The target was the probable chemoreceptor glutamine deamidase CheD. Its binding site was mostly helical, combining hydrophobic side chains with acidic and basic ones, and the binder was a nanobody (VHH).

Target sequence: MKQQFQNWPEGYRTRTVPVIRGEYLVSSDPELVLSTVLGSCVSVCLYDPACRIGGMNHYLLADARDGEATSLKYGANAMELLINHLLKSGASRSTLQAKVFGGSRMSGRFGDIGPKNAEFALRYLRAEDFPVRAQDLGGTDARRINFHPVTGKVRIIHVSGAMDAAIVAPPPPPPPPRSAKPDAVTLF

Starting nanobody sequence: QWQLVESGGGLVQAGGSLRLSCTASGFIFRLAVMGWYRQTAGNEREWVASISILGGTKYADSVKGRFTISRDNAKNTVYLQMNSLKPEDTAVYYCAAAALLNPNRWHWGQGTPVTVSS

Predicted complex (target, then binder):
Amino acid sequence: MKQQFQNWPEGYRTRTVPVIRGEYLVSSDPELVLSTVLGSCVSVCLYDPACRIGGMNHYLLADARDGEATSLKYGANAMELLINHLLKSGASRSTLQAKVFGGSRMSGRFGDIGPKNAEFALRYLRAEDFPVRAQDLGGTDARRINFHPVTGKVRIIHVSGAMDAAIVAPPPPPPPPRSAKPDAVTLF
Amino acid sequence: QWQLVESGGGLVQAGGSLRLSCTASGFIFRLAVMGWYRQTAGNEREWVASISILGGTKYADSVKGRFTISRDNAKNTVYLQMNSLKPEDTAVYYCAAAALLNPNRWHWGQGTPVTVSS
Repeated sequence: MKQQFQNWPEGYRTRTVPVIRGEYLVSSDPELVLSTVLGSCVSVCLYDPACRIGGMNHYLLADARDGEATSLKYGANAMELLINHLLKSGASRSTLQAKVFGGSRMSGRFGDIGPKNAEFALRYLRAEDFPVRAQDLGGTDARRINFHPVTGKVRIIHVSGAMDAAIVAPPPPPPPPRSAKPDAVTLF
Repeated sequence: QWQLVESGGGLVQAGGSLRLSCTASGFIFRLAVMGWYRQTAGNEREWVASISILGGTKYADSVKGRFTISRDNAKNTVYLQMNSLKPEDTAVYYCAAAALLNPNRWHWGQGTPVTVSS
């Protein structure tokens, strides 16, 4: 089934590819917009304007009850896979820039997971010396993030109502992030 | 508890080389930023080099081109290869770590002295 094209960002004719929990994608295709929906999960969007390439991940730290080492493994793998793929594709540590989104608070006593996901991403990016050019973190709304890898532009749509009801309990830990394979790009 | 143990210091002639090692335990090494600092008598500790989680390196201008920092995550060890040593490099060298989970806590080794004779 063909995806409908859109005229965003200005000057581009693009189609949307989803990035789901535990995945990442890297692209230099100007016709591609990467999209994800975030509750307590976090997405890091990295962009290199010199090479006109970018990538997006979507991750969730494991529940602290599963052990600190397990939680860190998921976050570390999500960041390593995205960053290393970009570097191997010709991006430079000196020109990569980041934008970070998600990390909404769940109601009740599980409200910490979203902020912890966001904090991990920000600390990791600072430790790697990647500047964070924009962020939209926390709050109680779900978010749809549209990211154009070749320009670094992001559009955020806050999702209300029906999506909020789906975020009543913390999600289970995701599997470790996988590399962006051609099969992952074509899935829907 | 965190431990950082430096080794490889000593006396060396100007123009010579030394390789410092720092073995770490008690924290998740692959998720720490590692660095080397040095201190001369009567002065504050100065930054020499650092290496990020994924191996990005930075150097102080005074050592750039002569010193190389590296890490081996399988051995929980960070290295400082010091070439073309000068008498001004004489100092006590300290390994330092900042873990991702506790960024307000810097951990230091005991230091290893390096003396460069003219």

Every structure and every effect on binding described here was computed, not measured. Numbering is sequential along each chain and follows no antibody scheme. Each design was made from, and compared with, the baseline, meaning the best design up to that point.

## Design 1: Ser52Trp

Ser52Trp, in CDR2, was predicted to be strongly deleterious. The serine had rested against target Glu128 and hydrogen-bonded to both it and Arg93. With tryptophan, the nanobody could not be placed reliably, suggesting that a bulky ring did not fit this polar spot. The starting design remained the baseline.

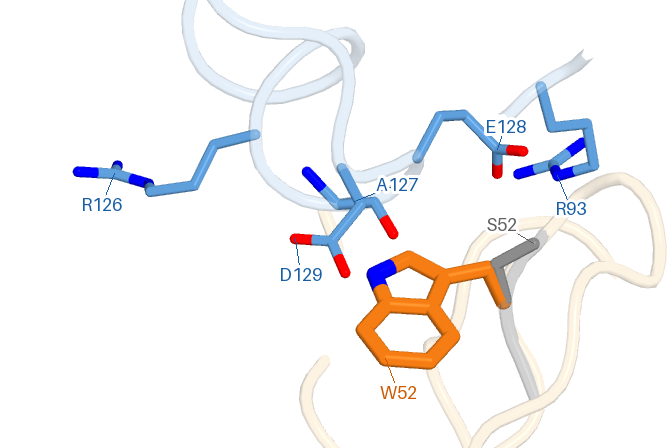
Ser52Trp laid onto the earlier pose near target Arg93 and Glu128, with the old side chain gray, the new one orange and target residues blue. These views use one predicted model apiece and draw its polar contacts as dashes; the text goes by what most predictions agree on, which may be fewer bonds.

## Design 2: Leu54Arg and Leu100Val

Pairing Leu54Arg in CDR2 with Leu100Val in CDR3 sharply decreased predicted affinity. Leu54 had lain against target Glu80, Ile83, Tyr124 and Glu128, and Leu100 against target Phe120, Arg123 and Tyr124. No dependable pose emerged. Disturbing two hydrophobic contacts may have been responsible, but the effects could not be separated, and the pair was dropped.

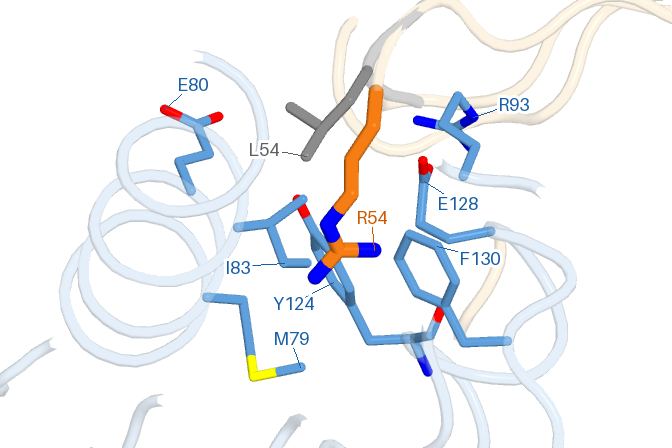
Leu54Arg laid onto the earlier pose among target Glu80, Ile83, Tyr124 and Glu128.

## Design 3: Leu31Arg

With Leu31Arg in CDR1, the design underperformed the baseline in silico. Leucine had touched target Leu72, whereas arginine met Ala76 and hydrogen-bonded to Asn77 in a shifted pose. The new polar bond apparently did not repay the loss of nonpolar contact, and Leu31 stayed.

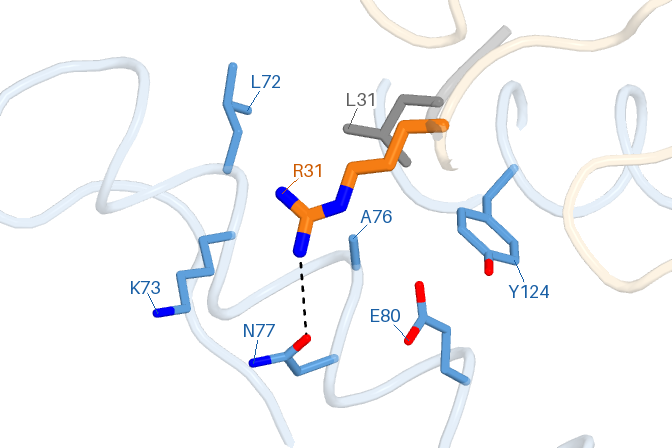
Leu31Arg beside target Leu72, Ala76 and Asn77.

## Design 4: Ile53Asn and Gly56Arg

The CDR2 edits Ile53Asn and Gly56Arg were together predicted to be neutral. Asn53 retained isoleucine's contact with target Tyr124 and its backbone hydrogen bond to Glu128, and added another bond to that glutamate. Gly56 had only grazed target Arg93, while Arg56 formed a salt bridge with target Asp129 but pressed against the like-charged Arg93.

Elsewhere, CDR1 gained contacts, and binder Val33, Ser52 and Leu101 lost some. Gains and costs plausibly cancelled, and neither edit was kept.

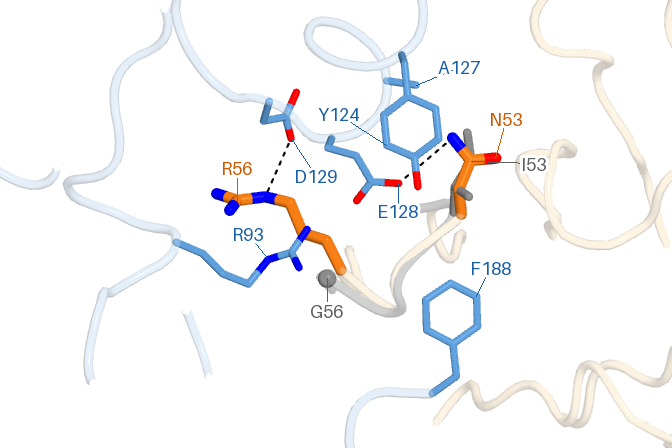
Ile53Asn and Gly56Arg with target Arg93, Tyr124, Glu128 and Asp129.

## Design 5: Ile53Arg

Ile53Arg was predicted to destabilize the complex severely and was discarded. Isoleucine had sat against target Tyr124, but the variant had no trustworthy pose. A long, charged side chain was probably a poor substitute beside that ring, even with acidic target residues nearby.

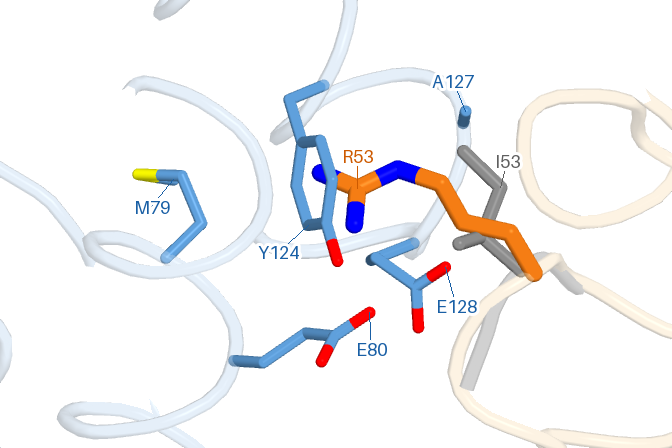
Ile53Arg superimposed on the earlier pose near target Glu80, Tyr124 and Glu128.

## Design 6: Val33Ala and Asn102Ser

For Val33Ala in CDR1 with Asn102Ser in CDR3, the predicted effect was strongly negative. Val33 had contacted target Ala127, and Asn102 had scarcely reached target Arg123. The variant found no convincing placement, a larger effect than these modest contacts explained. The baseline was unchanged.

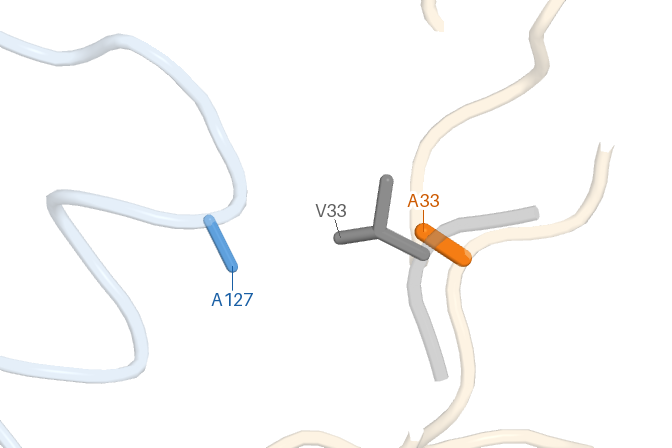
Val33Ala next to target Ala127.

## Design 7: Arg30Tyr and Leu100Val

The design carrying Arg30Tyr in CDR1 and Leu100Val underperformed by a wide margin in silico and was set aside. Tyrosine could not reproduce the salt bridge from Arg30 to target Glu80, and valine shortened the side chain facing target Phe120. The lost charge pair was a plausible cause, but the pose was uncertain and neither edit was tested alone.

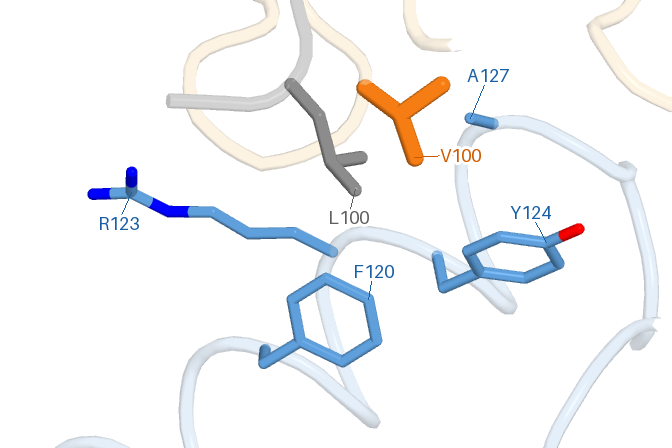
Leu100Val laid onto the earlier pose beside target Phe120, Arg123 and Tyr124.

## Design 8: Ser52Trp and Ile53Lys

Predicted affinity decreased steeply with Ser52Trp and Ile53Lys. The original residues had both bonded to target Glu128, and their replacements gave no reliable pose. Tryptophan alone had already done similar damage, so the lysine's share was unknown, although it resembled the unfavorable Ile53Arg. Neither edit was retained.

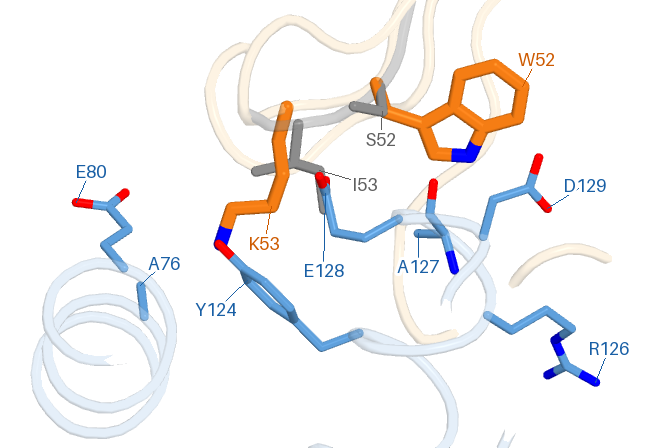
Ser52Trp and Ile53Lys superimposed on the earlier pose near target Tyr124, Ala127 and Glu128.

## Design 9: Leu100Val and Pro103Leu

Combining Leu100Val and Pro103Leu in CDR3 gave a design that outperformed the baseline in silico and replaced it. Val100 still touched target Arg123 and Tyr124 but no longer Phe120. Proline had leaned on target Arg123, whereas Leu103 reached Arg126 and Ala127. Binder positions 100 and 101 lost their backbone hydrogen bonds to target Arg123, while binder Arg30 gained a hydrogen bond to target Asn77.

The new nonpolar contact may have outweighed the losses, though the gain belonged to the pair. Valine's acceptability here also cast suspicion on its partner edits in designs 2 and 7.

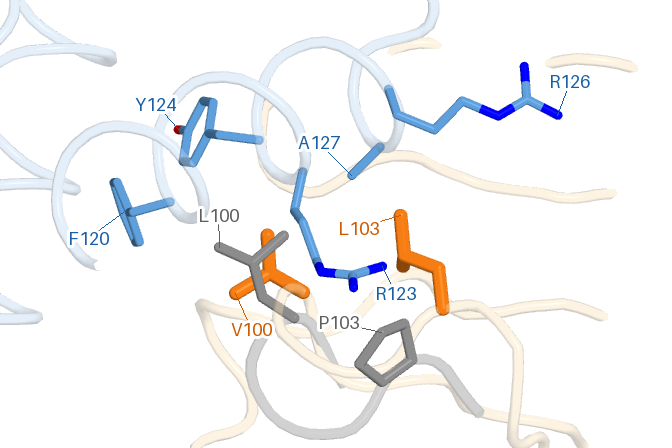
Leu100Val and Pro103Leu along target Arg123, Tyr124, Arg126 and Ala127.

## Design 10: Ile53Asn

On its own, Ile53Asn was predicted to be highly deleterious and was not kept. Asparagine added a hydrogen bond to target Glu128, but contact with Tyr124 disappeared and the pose moved. In design 4, with Arg56 and the earlier CDR3, the same edit had preserved that contact. Staying against the tyrosine therefore seemed to matter more than the extra bond.

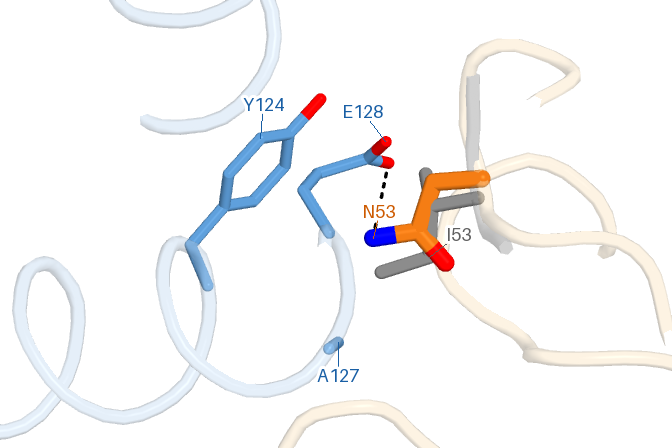
Ile53Asn with target Tyr124, Ala127 and Glu128.

## Design 11: Ser52Thr

Ser52Thr increased predicted affinity and joined the baseline. Like serine, threonine touched and hydrogen-bonded to target Glu128, and it also reached Ala127. Its extra methyl group probably filled a small space, too tight for tryptophan, without sacrificing the hydroxyl.

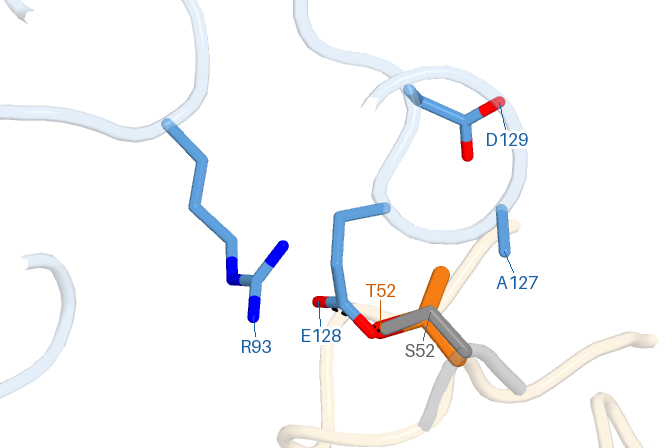
Ser52Thr beside target Ala127 and Glu128.

## Design 12: Leu31Val and Leu101Phe

The predicted effect of Leu31Val with the CDR3 edit Leu101Phe was negative. Leu31 had spanned target Leu72 and Ala76, but the shorter valine reached only Leu72. Phe101 stayed against target Leu72 and exchanged packing against Arg123 for a backbone hydrogen bond. Thinner packing at either position could have explained the decline, and both leucines remained.

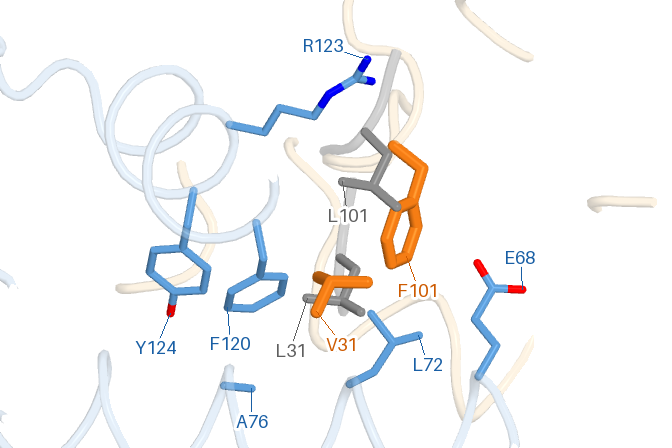
Leu31Val and Leu101Phe around target Leu72, Ala76 and Arg123.

## Design 13: Leu103Tyr

Leu103Tyr was predicted to destabilize the complex. Tyrosine stayed against target Arg126, hydrogen-bonded to it and touched Arg123, but left Ala127. Binder Leu31 gained contact with target Tyr124 as binder Leu54 lost it, and binder Leu101 parted from target Arg123. The larger ring seemed to unsettle the surrounding packing, and the baseline kept leucine.

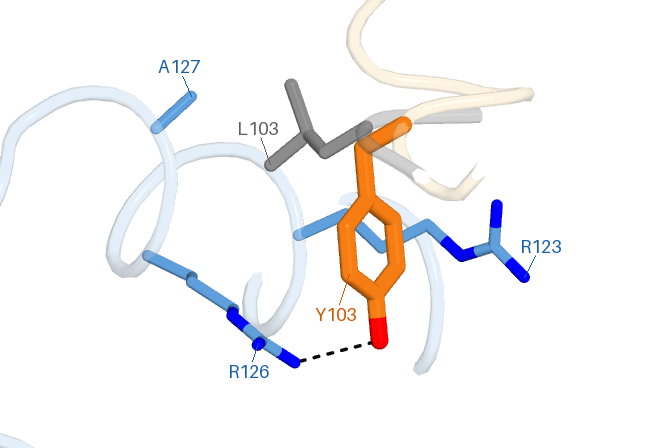
Leu103Tyr near target Arg123, Arg126 and Ala127.

## Design 14: Ile53Leu and Gly55Ser

Ile53Leu and Gly55Ser, both in CDR2, were jointly predicted to be beneficial and were carried forward. Leu53 reproduced isoleucine's contacts with target Tyr124 and Glu128. Gly55 had brushed target Arg93, and Ser55 made no lasting contact, so the local contacts did not explain the gain.

Farther away, binder Ile28 reached target Leu72, binder Leu31 reached target Phe120, and binder Arg30 bonded to the backbone of target Lys73, while binder Val33 left target Ala127. The pair may have helped CDR1 settle more closely.

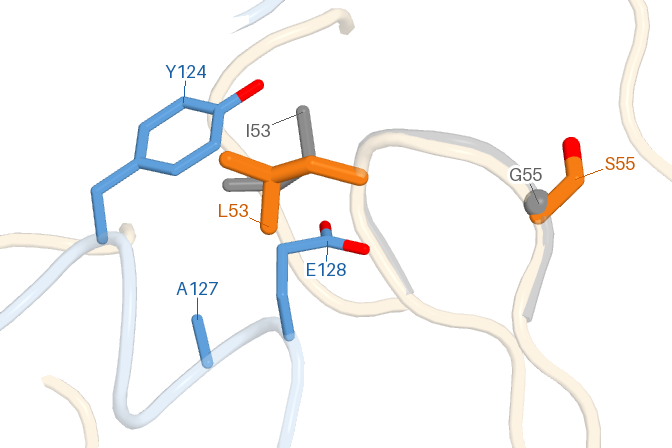
Ile53Leu and Gly55Ser with target Tyr124, Ala127 and Glu128.

## Design 15: Leu31Arg and Leu101His

Leu31Arg with Leu101His greatly decreased predicted affinity, leaving the baseline in place. Between them, the leucines had covered target Leu72, Ala76, Phe120, Arg123 and Tyr124. In a displaced pose, Arg31 touched only target Lys73 and Ala76, and His101 only target Leu72. Binder Ile28 lost its hold on Leu72, and binder Arg30 its bonds to target Lys73 and Asn77. As in design 3, polar side chains appeared ill suited to this largely hydrophobic patch.

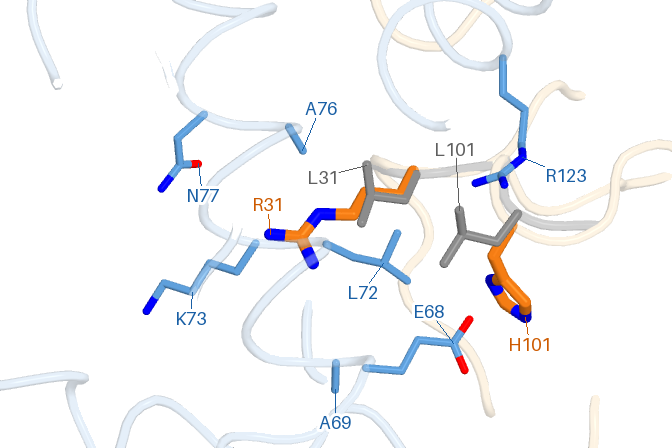
Leu31Arg and Leu101His near target Leu72, Lys73 and Ala76, with the old binder laid onto the new pose.

## The resulting nanobody

Design 14 was the best overall and far outperformed the start in silico. It carried Ser52Thr, Ile53Leu, Gly55Ser, Leu100Val and Pro103Leu.

Final sequence: QWQLVESGGGLVQAGGSLRLSCTASGFIFRLAVMGWYRQTAGNEREWVASITLLSGTKYADSVKGRFTISRDNAKNTVYLQMNSLKPEDTAVYYCAAAAVLNLNRWHWGQGTPVTVSS

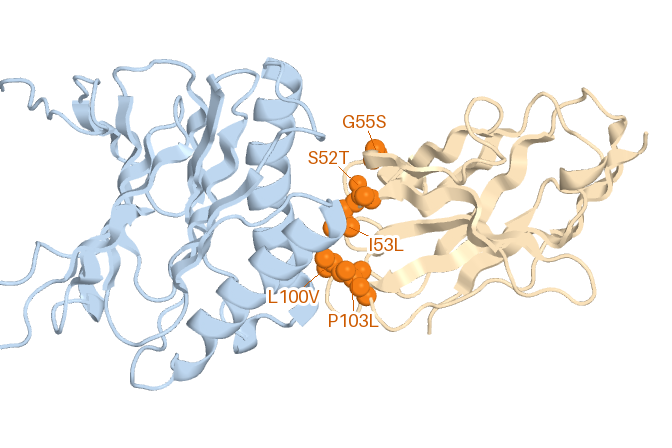
The whole final complex, with the target pale blue, the binder pale orange and side chains that differ from the start as orange spheres.

The predictions favored aliphatic side chains across the target's helices. Binder Ile28, Leu31 and Leu101 gathered around target Leu72, with the two leucines extending to Phe120. Binder Leu53, Leu54 and Val100 surrounded target Tyr124, and binder Leu103 covered target Ala127. Polar anchors completed the modelled interface: a small hydroxyl side chain at binder position 52, preferably threonine, bonded to target Glu128 alongside the CDR2 backbone, while binder Arg30 and Lys58 formed salt bridges with target Glu80 and Asp129, respectively.

In the binder, the predictions disfavored tryptophan at 52, tyrosine at 103, arginine at 31 or 53, and asparagine alone at 53. Replacing Arg30, Val33, Leu54 or Leu101 also looked risky, though that evidence came only from paired edits. An added hydrogen bond was generally a poor trade when it cost hydrophobic contact.